# A minibinder for the acidic, aromatic face of a DUF861 domain protein

This site poses a mixed chemical problem. Target strands present several acidic side chains close to aromatic and small greasy ones, so a binder has to answer negative charge and cover apolar surface at once, often with the same residue. The target is a DUF861 domain-containing protein from Glutamicibacter, and the binder is a 93-residue helical minibinder.

Nothing here was measured in a laboratory: the structures and the effects on binding are all computed predictions.

Target sequence: MTGFSSQPTSDELLELPITHHPINTAQRIEGQVPATTGFQQLSNLGEAEIGIWEMSPGAMQDIEADEYFAVLRGRGQLQILAEDGTVAQDFTLAAGTSLRLTAGMRTRWTVAETLRKIYFTL

Starting design: NLFLEEDKKILRDVFKEFKEAYEKGEIKKDYGKELEDKEERKRAIRKLKRIMYRYMRFGMSKEEFMEQLAKFMEEFGISFEALEELFEEILNQ

In silico complex, binder last:
């Protein structure tokens, strides 16, 4: 932990440095610039973990866990895929965007400006 | 369903590296406890699965992942063998 306060201000949430790592091979989307990602756990509310997650410009695909998130900054797109791989839902990501992700959802993230979200996950 | 077969291979490979570090004495804490309480065991599985998911999906280094496994053993006061059993149980779901 980096000494982050238990009740951080919005400036602390936006400014906390997050170390990024390359996405794993399964997250790469052929033909697109691979992103990097990182996270920092901040606190817990009961069994729920609260933290921040960040993604650099680029793309990735994922299999989600149960989560609720709100975008703090950045710009991008989130697609939820149907079982056949077609796009079932498509969301613009910008400050204030919030969504519930359920375990097993298949997603594609495309980020244009470094995206940072606060997340709540069990 | 959170882990693809290729994810499972990666997770088993890194766990083998963690096991080698433990056997060499580089992981210095082993608490010798078994998880017998059903509710405590369920909580442990949930938390371990979360750590594994973070490594595969959220951007965590291999070194940090191994540190998180050691911290997990400390949190639950469990033996290495108990951790290994839980790890494999999750991958076999």
């Amino acid at each position: 932990m980096t000494g982050f306060s238990s009740q951080p201000t919005s400036d602390e949430l936006l400014e906390l440095p997050i170390t990024h790592h390359p996405i794993n091979t399964a997250q790469r989307i052929e033909g697109q610039v691979p992103a990097t990602t990182g996270f920092q756990q901040l606190s817990n509310l009961g069994e729920a973990e609260i933290g921040i997650w960040e993604m650099s410009p680029g793309a990735m695909q994922d299999i989600e866990a149960d989560e609720y998130f709100a975008v703090l900054r950045g710009r991008g797109q989130l697609q939820i895929l149907a079982e056949d791989g077609t796009v079932a839902q498509d969301f613009t990501l910008a400050a204030g965007t919030s969504l519930r992700l359920t375990a097993g959802m298949r997603t594609r993230w495309t980020v244009a400006e470094t995206l940072r979200k606060i997340y709540f996950t069990l | 369903n959170l882990f693809l077969e290729e994810d499972k291979k990666i997770l088993r490979d890194v766990f083998k590296e963690f096991k080698e570090a433990y056997e060499k004495g580089e992981i210095k804490k082993d608490y010798g406890k078994e998880l017998e309480d059903k509710e405590e065991r369920k909580r442990a599985i949930r938390k371990l699965k979360r750590i594994m998911y973070r490594y595969m999906r959220f951007g965590m280094s291999k070194e940090e992942f191994m540190e998180q496994l050691a911290k997990f053993m400390e949190e639950f006061g469990i033996s290495f063998e108990a951790l290994e059993e839980l790890f494999e149980e999750i991958l076999n779901q």

On the target, the acids are E47, E49, D62, E64 and E67, and the apolar surface includes F39, W53, I63, A65, Y119 and L122. The binder's helix 2 covered most of this, with its N-terminal loop and helix 1 at one side. Each round below changed the working design, meaning the best one so far.

## Helix 1 beside target A26

The first round made two swaps in helix 1: D to E at position 7 and K to R at position 24. The result was inferior by the score, and the working design stayed as it was. D7 had only grazed target A26, while E7 packed against it. Position 24 touched nothing steadily in either form. Binder R50 lost its packing on target L122, but R57 gained a hydrogen bond to the backbone of I63, so the contacts don't clearly explain the drop.

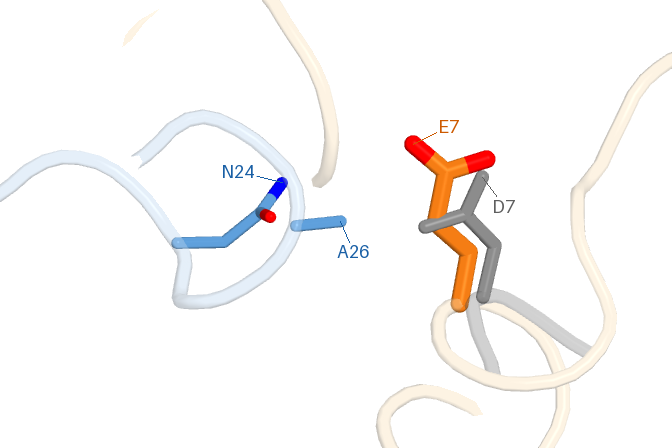
D to E at position 7, with the old side chain in gray, the new one in orange, and target N24 and A26 in blue. Each close-up shows one of several predicted models, with close polar atoms joined by dashes; the text follows the consensus of the predictions, so the two can differ.

## Helix 2 along the acidic strands

The next round combined Y to E at position 53, R to H at position 57 and M to Y at position 60. It was predicted to diminish binding severely, and none of the swaps was kept. Y53 had hydrogen-bonded to the backbone of target I63 and A65 and packed on E64 and A65; E53 kept only a slight touch on A65. H57 still hydrogen-bonded to D62, and Y60 still packed on F39. A likely contributor is the negative charge that E53 brought near target E64.

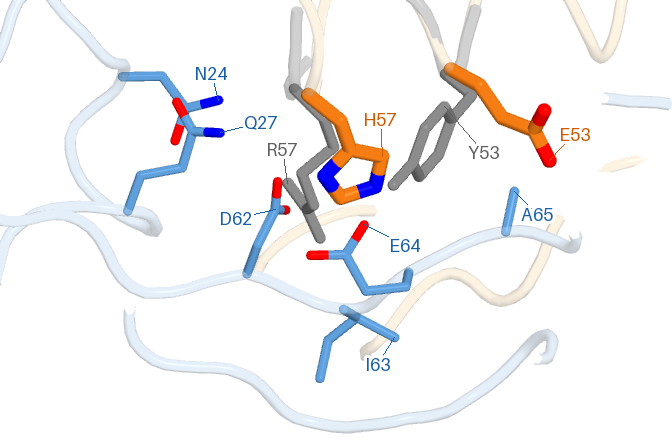
Y to E at position 53 and R to H at position 57, near target N24, Q27, D62, I63, E64 and A65.

Then came R to M at position 50 with R to D at position 54. This pair was far inferior by the score and was dropped. Both arginines had formed salt bridges with target E49; R50 also reached the backbone of E47 and L122, and R54 packed on F39. The variant's placement was too uncertain to read new contacts. Losing two positive charges beside E49, and adding a negative one, probably hurt.

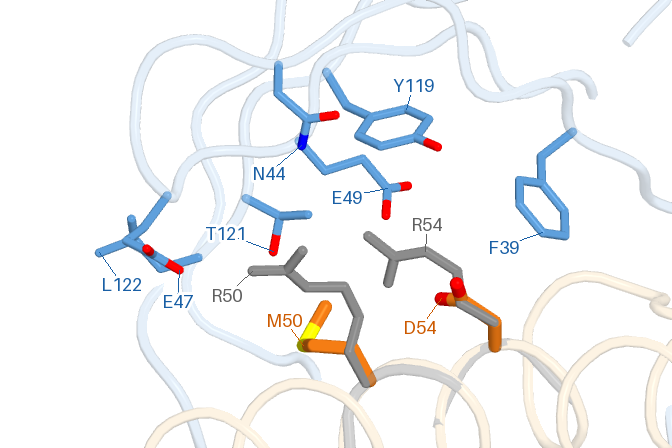
R to M at position 50 and R to D at position 54, laid onto the earlier design's pose, with target F39, N44, E47, E49, Y119, T121 and L122.

A further round paired Y to H at position 53 with R to I at position 54. It was inferior by the score, though by less, and the working design stood. H53 kept the hydrogen bond to the backbone of target I63 but lost the one to A65. I54 still packed on F39 but, being uncharged, could no longer pair with E49, which may account for part of the loss.

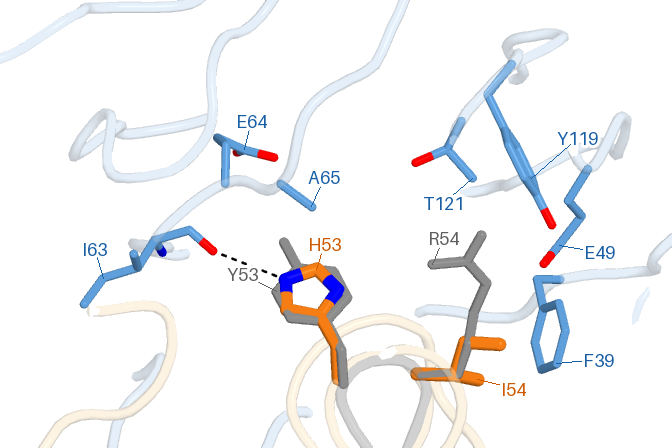
Y to H at position 53 and R to I at position 54, with target F39, E49, I63, E64, A65, Y119 and T121.

Three swaps followed together: L to R at position 2, R to A at position 57 and S to K at position 61. The predicted effect was a large loss of binding, and all three were discarded. In the working design, L2 packed on target A65, R57 formed a salt bridge with D62, and S61 grazed H21. No reliable pose came out for the variant. Alanine cannot pair with D62, which is one plausible cause among the three.

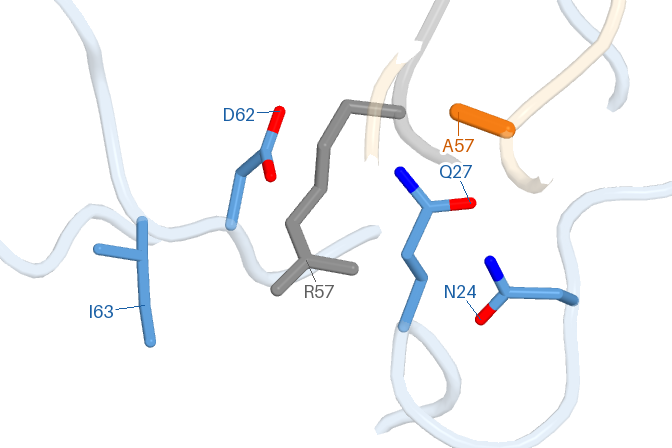
R to A at position 57, with target N24, Q27, D62 and I63.

Another round tried R to M at position 43, R to K at position 50 and R to K at position 54. By the score it was level with the working design, which was retained. Position 43 had no steady contact before or after. K50 kept packing on target L122 but lost its bonds to E49 and to the backbone of E47 and L122, while K54 kept both its packing on F39 and its salt bridge with E49. Keeping positive charge near E49 may be why little changed.

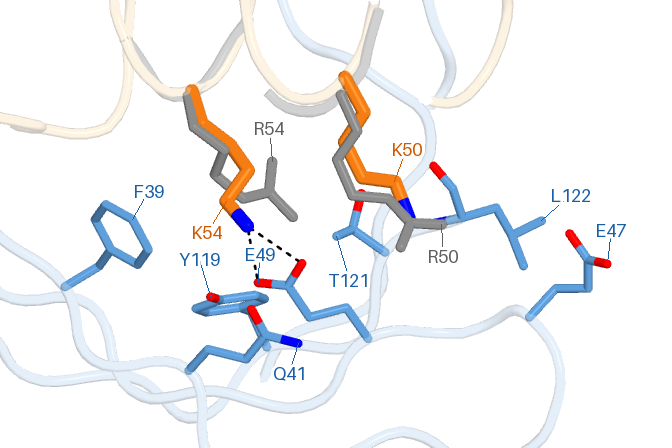
R to K at positions 50 and 54, with target F39, Q41, E47, E49, Y119, T121 and L122.

## Where helices 1 and 2 meet target N24

Here D to S at position 7 was joined by M to L at position 56. The pair was predicted to diminish binding and was not carried forward. S7 grazed target A26 just as D7 had. L56 kept its backbone hydrogen bond to N24 and added one to Q27, but no longer packed on N24; binder I10 packed there instead. These contacts don't account for the drop.

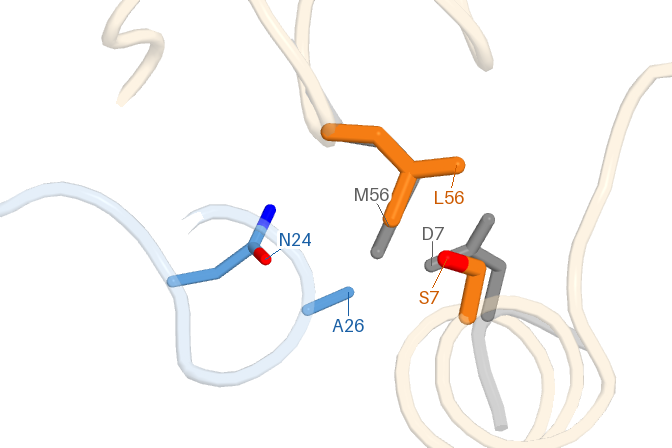
D to S at position 7 and M to L at position 56, with target N24 and A26.

## The end of helix 2 and its loop

The following round set R to N at position 57 beside G to T at position 59. It was far inferior by the score, and the working design was unchanged. R57 had a salt bridge with target D62 and a backbone hydrogen bond to Q27; G59 lightly touched H21, T37, G38 and F39. The variant could not be placed with confidence. Asparagine carries no charge to offer D62, which may be part of the reason.

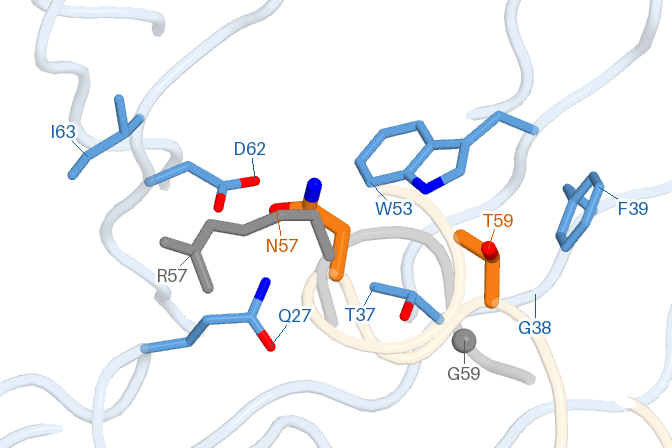
R to N at position 57 and G to T at position 59, laid onto the earlier design's pose, with target Q27, T37, G38, F39, W53, D62 and I63.

Next, phenylalanine replaced two residues: Y to F at position 53 and R to F at position 57. A heavy loss of binding was predicted, and neither swap stayed. F53 still packed on target E64 and A65, and F57 on D62, but the hydrogen bonds to I63 and A65 and the salt bridge with D62 were gone. Contacts from binder E6 and R50 also thinned. The likely lesson is that packing alone doesn't satisfy this polar edge.

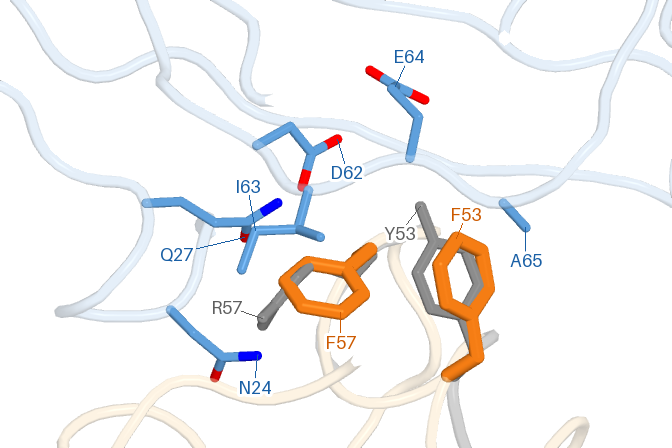
Y to F at position 53 and R to F at position 57, with target N24, Q27, D62, I63, E64 and A65.

A triple change came after that: Y to I at position 53, M to Q at position 56 and G to A at position 59. It was far inferior by the score and was set aside. Y53 had bonded to the backbone of target I63 and A65, M56 had packed on N24, and G59 had made only light touches. The new pose was unreliable. Isoleucine has no polar group to replace the tyrosine's hydroxyl, a probable but unisolated cause.

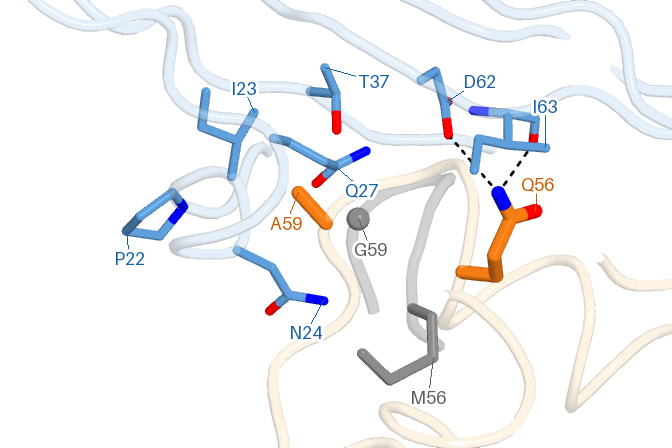
M to Q at position 56 and G to A at position 59, with target P22, I23, N24, Q27, T37, D62 and I63.

## Position 58 over the aromatic patch

This round put R to N at position 54 together with F to R at position 58. It was superior by the score, and both swaps entered the working design. F58 had packed on target F39, W53 and Y119. R58 kept all that packing and added a salt bridge with E67 and a backbone hydrogen bond to T37. N54 still packed on F39 and exchanged its salt bridge with E49 for a hydrogen bond. The new charge pairing with E67 probably helped, though the two swaps were not separated.

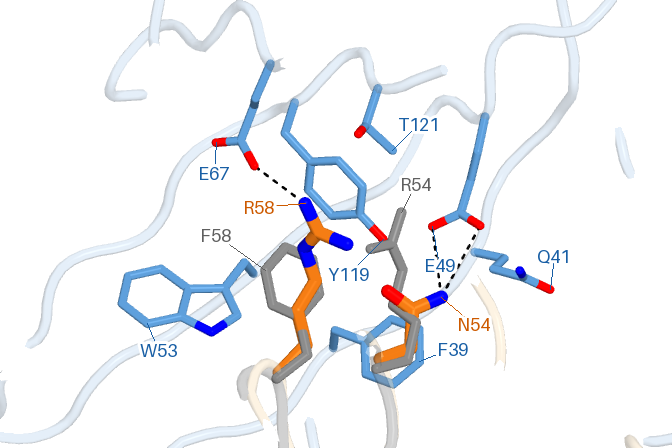
R to N at position 54 and F to R at position 58, with target F39, Q41, E49, W53, E67, Y119 and T121.

On that new background, E to K at position 6 was combined with R to G at position 58. The prediction was a large loss, and both swaps were rejected. E6 had packed on target T25 and A26, and R58 had covered the aromatic patch while pairing with E67. The model gave no trustworthy placement. Glycine has no side chain to do either job at position 58, so that loss probably mattered.

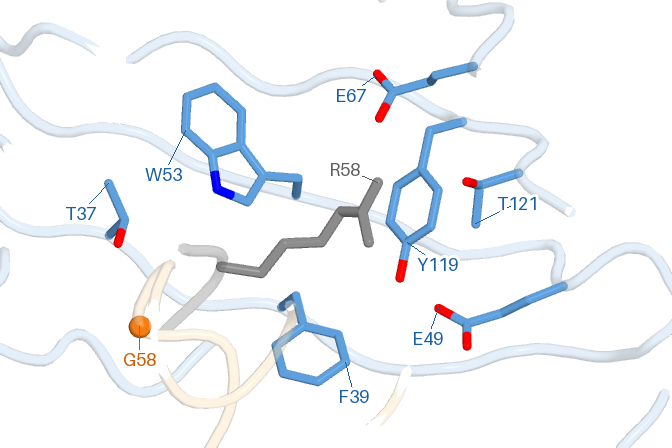
R to G at position 58, laid onto the earlier design's pose, with target T37, F39, E49, W53, E67, Y119 and T121.

## The rim at target E47 and L122

The first changes here were N to S at position 1, R to A at position 43 and R to L at position 50. The score hardly moved, and the working design was kept. S1 grazed target I63 as N1 had. A43 lost packing on E47, and L50 kept only its packing on E49, giving up hydrogen bonds to the backbone of E47 and L122. Meanwhile binder R58 gained a salt bridge with E49 and a hydrogen bond to T121, which may have compensated.

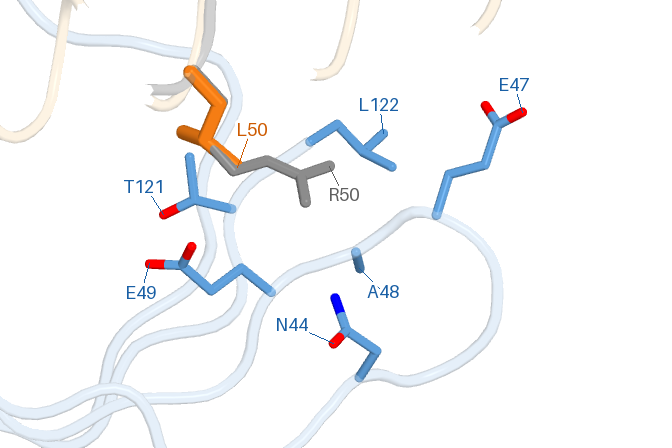
R to L at position 50, with target N44, E47, A48, E49, T121 and L122.

Another round joined E to R at position 6, R to N at position 50 and Y to F at position 53. It was predicted to diminish binding and was not adopted. R6 packed on target A26 but no longer on T25. N50 hydrogen-bonded to E49 but lost its reach to E47 and L122. F53 kept its packing on E64 and A65 without the hydrogen bonds to I63 and A65. Fewer polar contacts overall plausibly explain the drop.

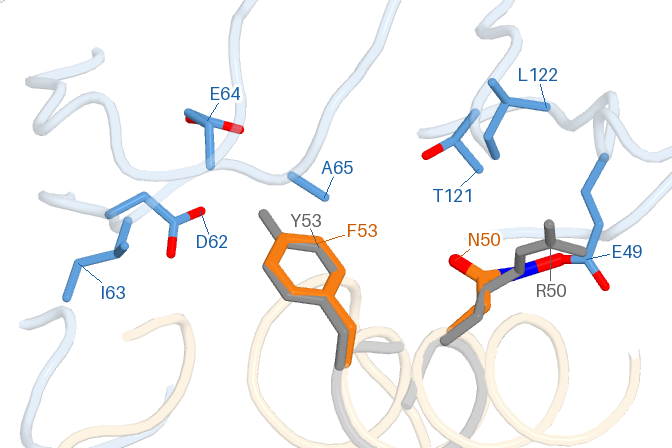
R to N at position 50 and Y to F at position 53, with target E49, D62, I63, E64, A65, T121 and L122.

Two swaps away from the target came next, D to E at position 13 and M to L at position 66. The score was essentially unchanged, and the working design stayed. Neither position made a steady target contact before or after, and both swaps preserved the general character of the side chain, so a flat result is unsurprising.

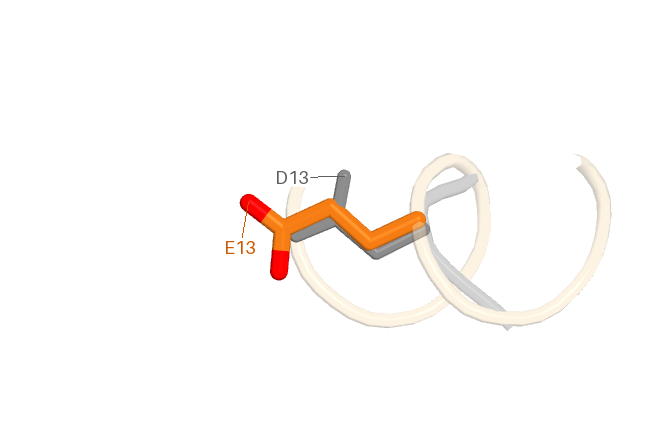
D to E at position 13, where no target residue is close enough to be drawn.

The rim was then altered with R to H at position 43 and R to Q at position 46, alongside G to P at position 59 in the loop. The combination was inferior by the score and was turned down. H43 gained a hydrogen bond to target E47, Q46 packed on L122, and P59 packed on H21. Against that, Y53 lost its hydrogen bond to A65, R57 lost packing on D62, and R58 came close to the like-charged K117. Those distant losses may have outweighed the local gains.

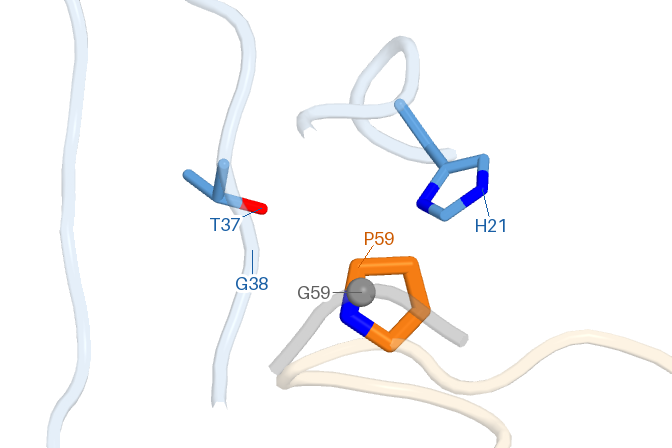
G to P at position 59, with target H21, T37 and G38.

A further set comprised L to K at position 2, R to K at position 46 and R to Y at position 58. Binding was predicted to be greatly diminished, and the set was abandoned. K46 formed a salt bridge with target E47, and R50 gained one with E49. K2, however, kept only a faint touch on I63. Y58 still packed on F39, W53 and Y119, but had a hydrogen bond to E67 in place of the salt bridge and lost the backbone bond to T37. Losing charge opposite E67 may have contributed.

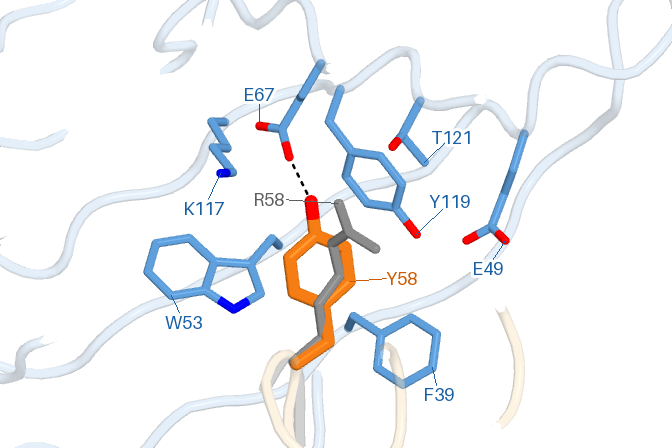
R to Y at position 58, with target F39, E49, W53, E67, K117, Y119 and T121.

## The N-terminus, helix 1 and position 57

This round brought together N to S at position 1, D to E at position 7 and R to H at position 57. It was predicted to boost binding, and all three swaps were carried forward. S1 grazed target I63 as before. E7 packed on A26 and hydrogen-bonded to N24. H57 kept its backbone bond to Q27 and its packing on D62, with a hydrogen bond replacing the salt bridge. Elsewhere, L2 packed on A103, E6 bonded to T25, and R50 paired with E49. The added polar contacts may explain the gain, but no single swap can claim it.

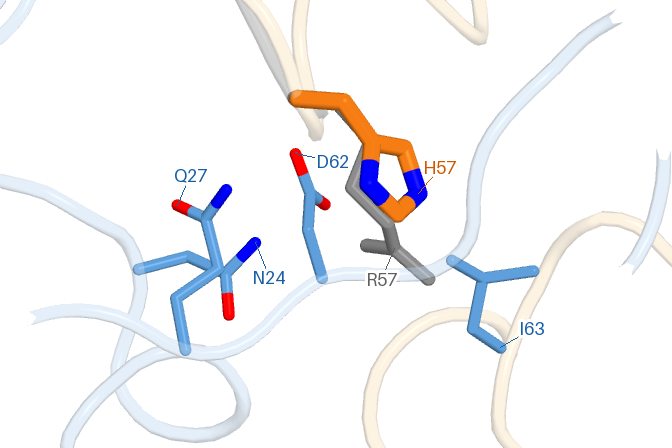
R to H at position 57, with target N24, Q27, D62 and I63.

## The finished interface

The last working design was the overall best, far superior to the start by the score. It carried S1, E7, N54, H57 and R58.

Final design: SLFLEEEKKILRDVFKEFKEAYEKGEIKKDYGKELEDKEERKRAIRKLKRIMYNYMHRGMSKEEFMEQLAKFMEEFGISFEALEELFEEILNQ

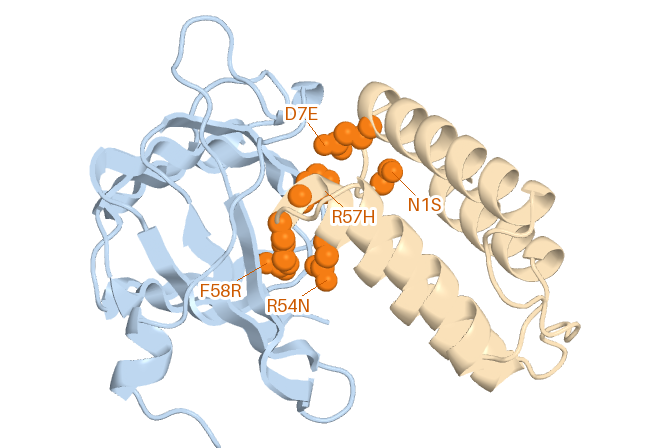
The whole final complex, with the target in pale blue, the binder in pale orange, and the side chains that differ from the start as orange spheres.

## What this target wants from a binder

The predictions favor a helix whose residues both cover apolar surface and answer the target's acids. Position 58 shows this best: arginine packed on F39, W53 and Y119 while pairing with E67, and the rounds that put glycine or tyrosine there fell far. Position 53 favors tyrosine. Glutamate, histidine, isoleucine and phenylalanine all appeared in losing rounds, and phenylalanine's retained packing suggests that the hydroxyl matters.

Position 57 wants a side chain that can bond to D62. Arginine and histidine both did so, although histidine also appeared in one heavily losing round; alanine, asparagine and phenylalanine appeared only in losing ones. Near E49, position 54 accepted lysine or asparagine, while isoleucine and aspartate came with losses. Position 50 looks more forgiving, since lysine and leucine both held level in company.

At the edge, leucine at position 2 and glutamate at position 6 are best kept, as basic replacements at either came only with losses. Glycine at position 59 also looks worth keeping. Glutamate at position 7 remains uncertain, having appeared in one losing round and one winning one. Above all, the predictions advise against placing acids opposite the target's acidic strands, or trading polar contacts there for packing alone. Nearly all these swaps were tested in combination, so each lesson is a lead, not a proof.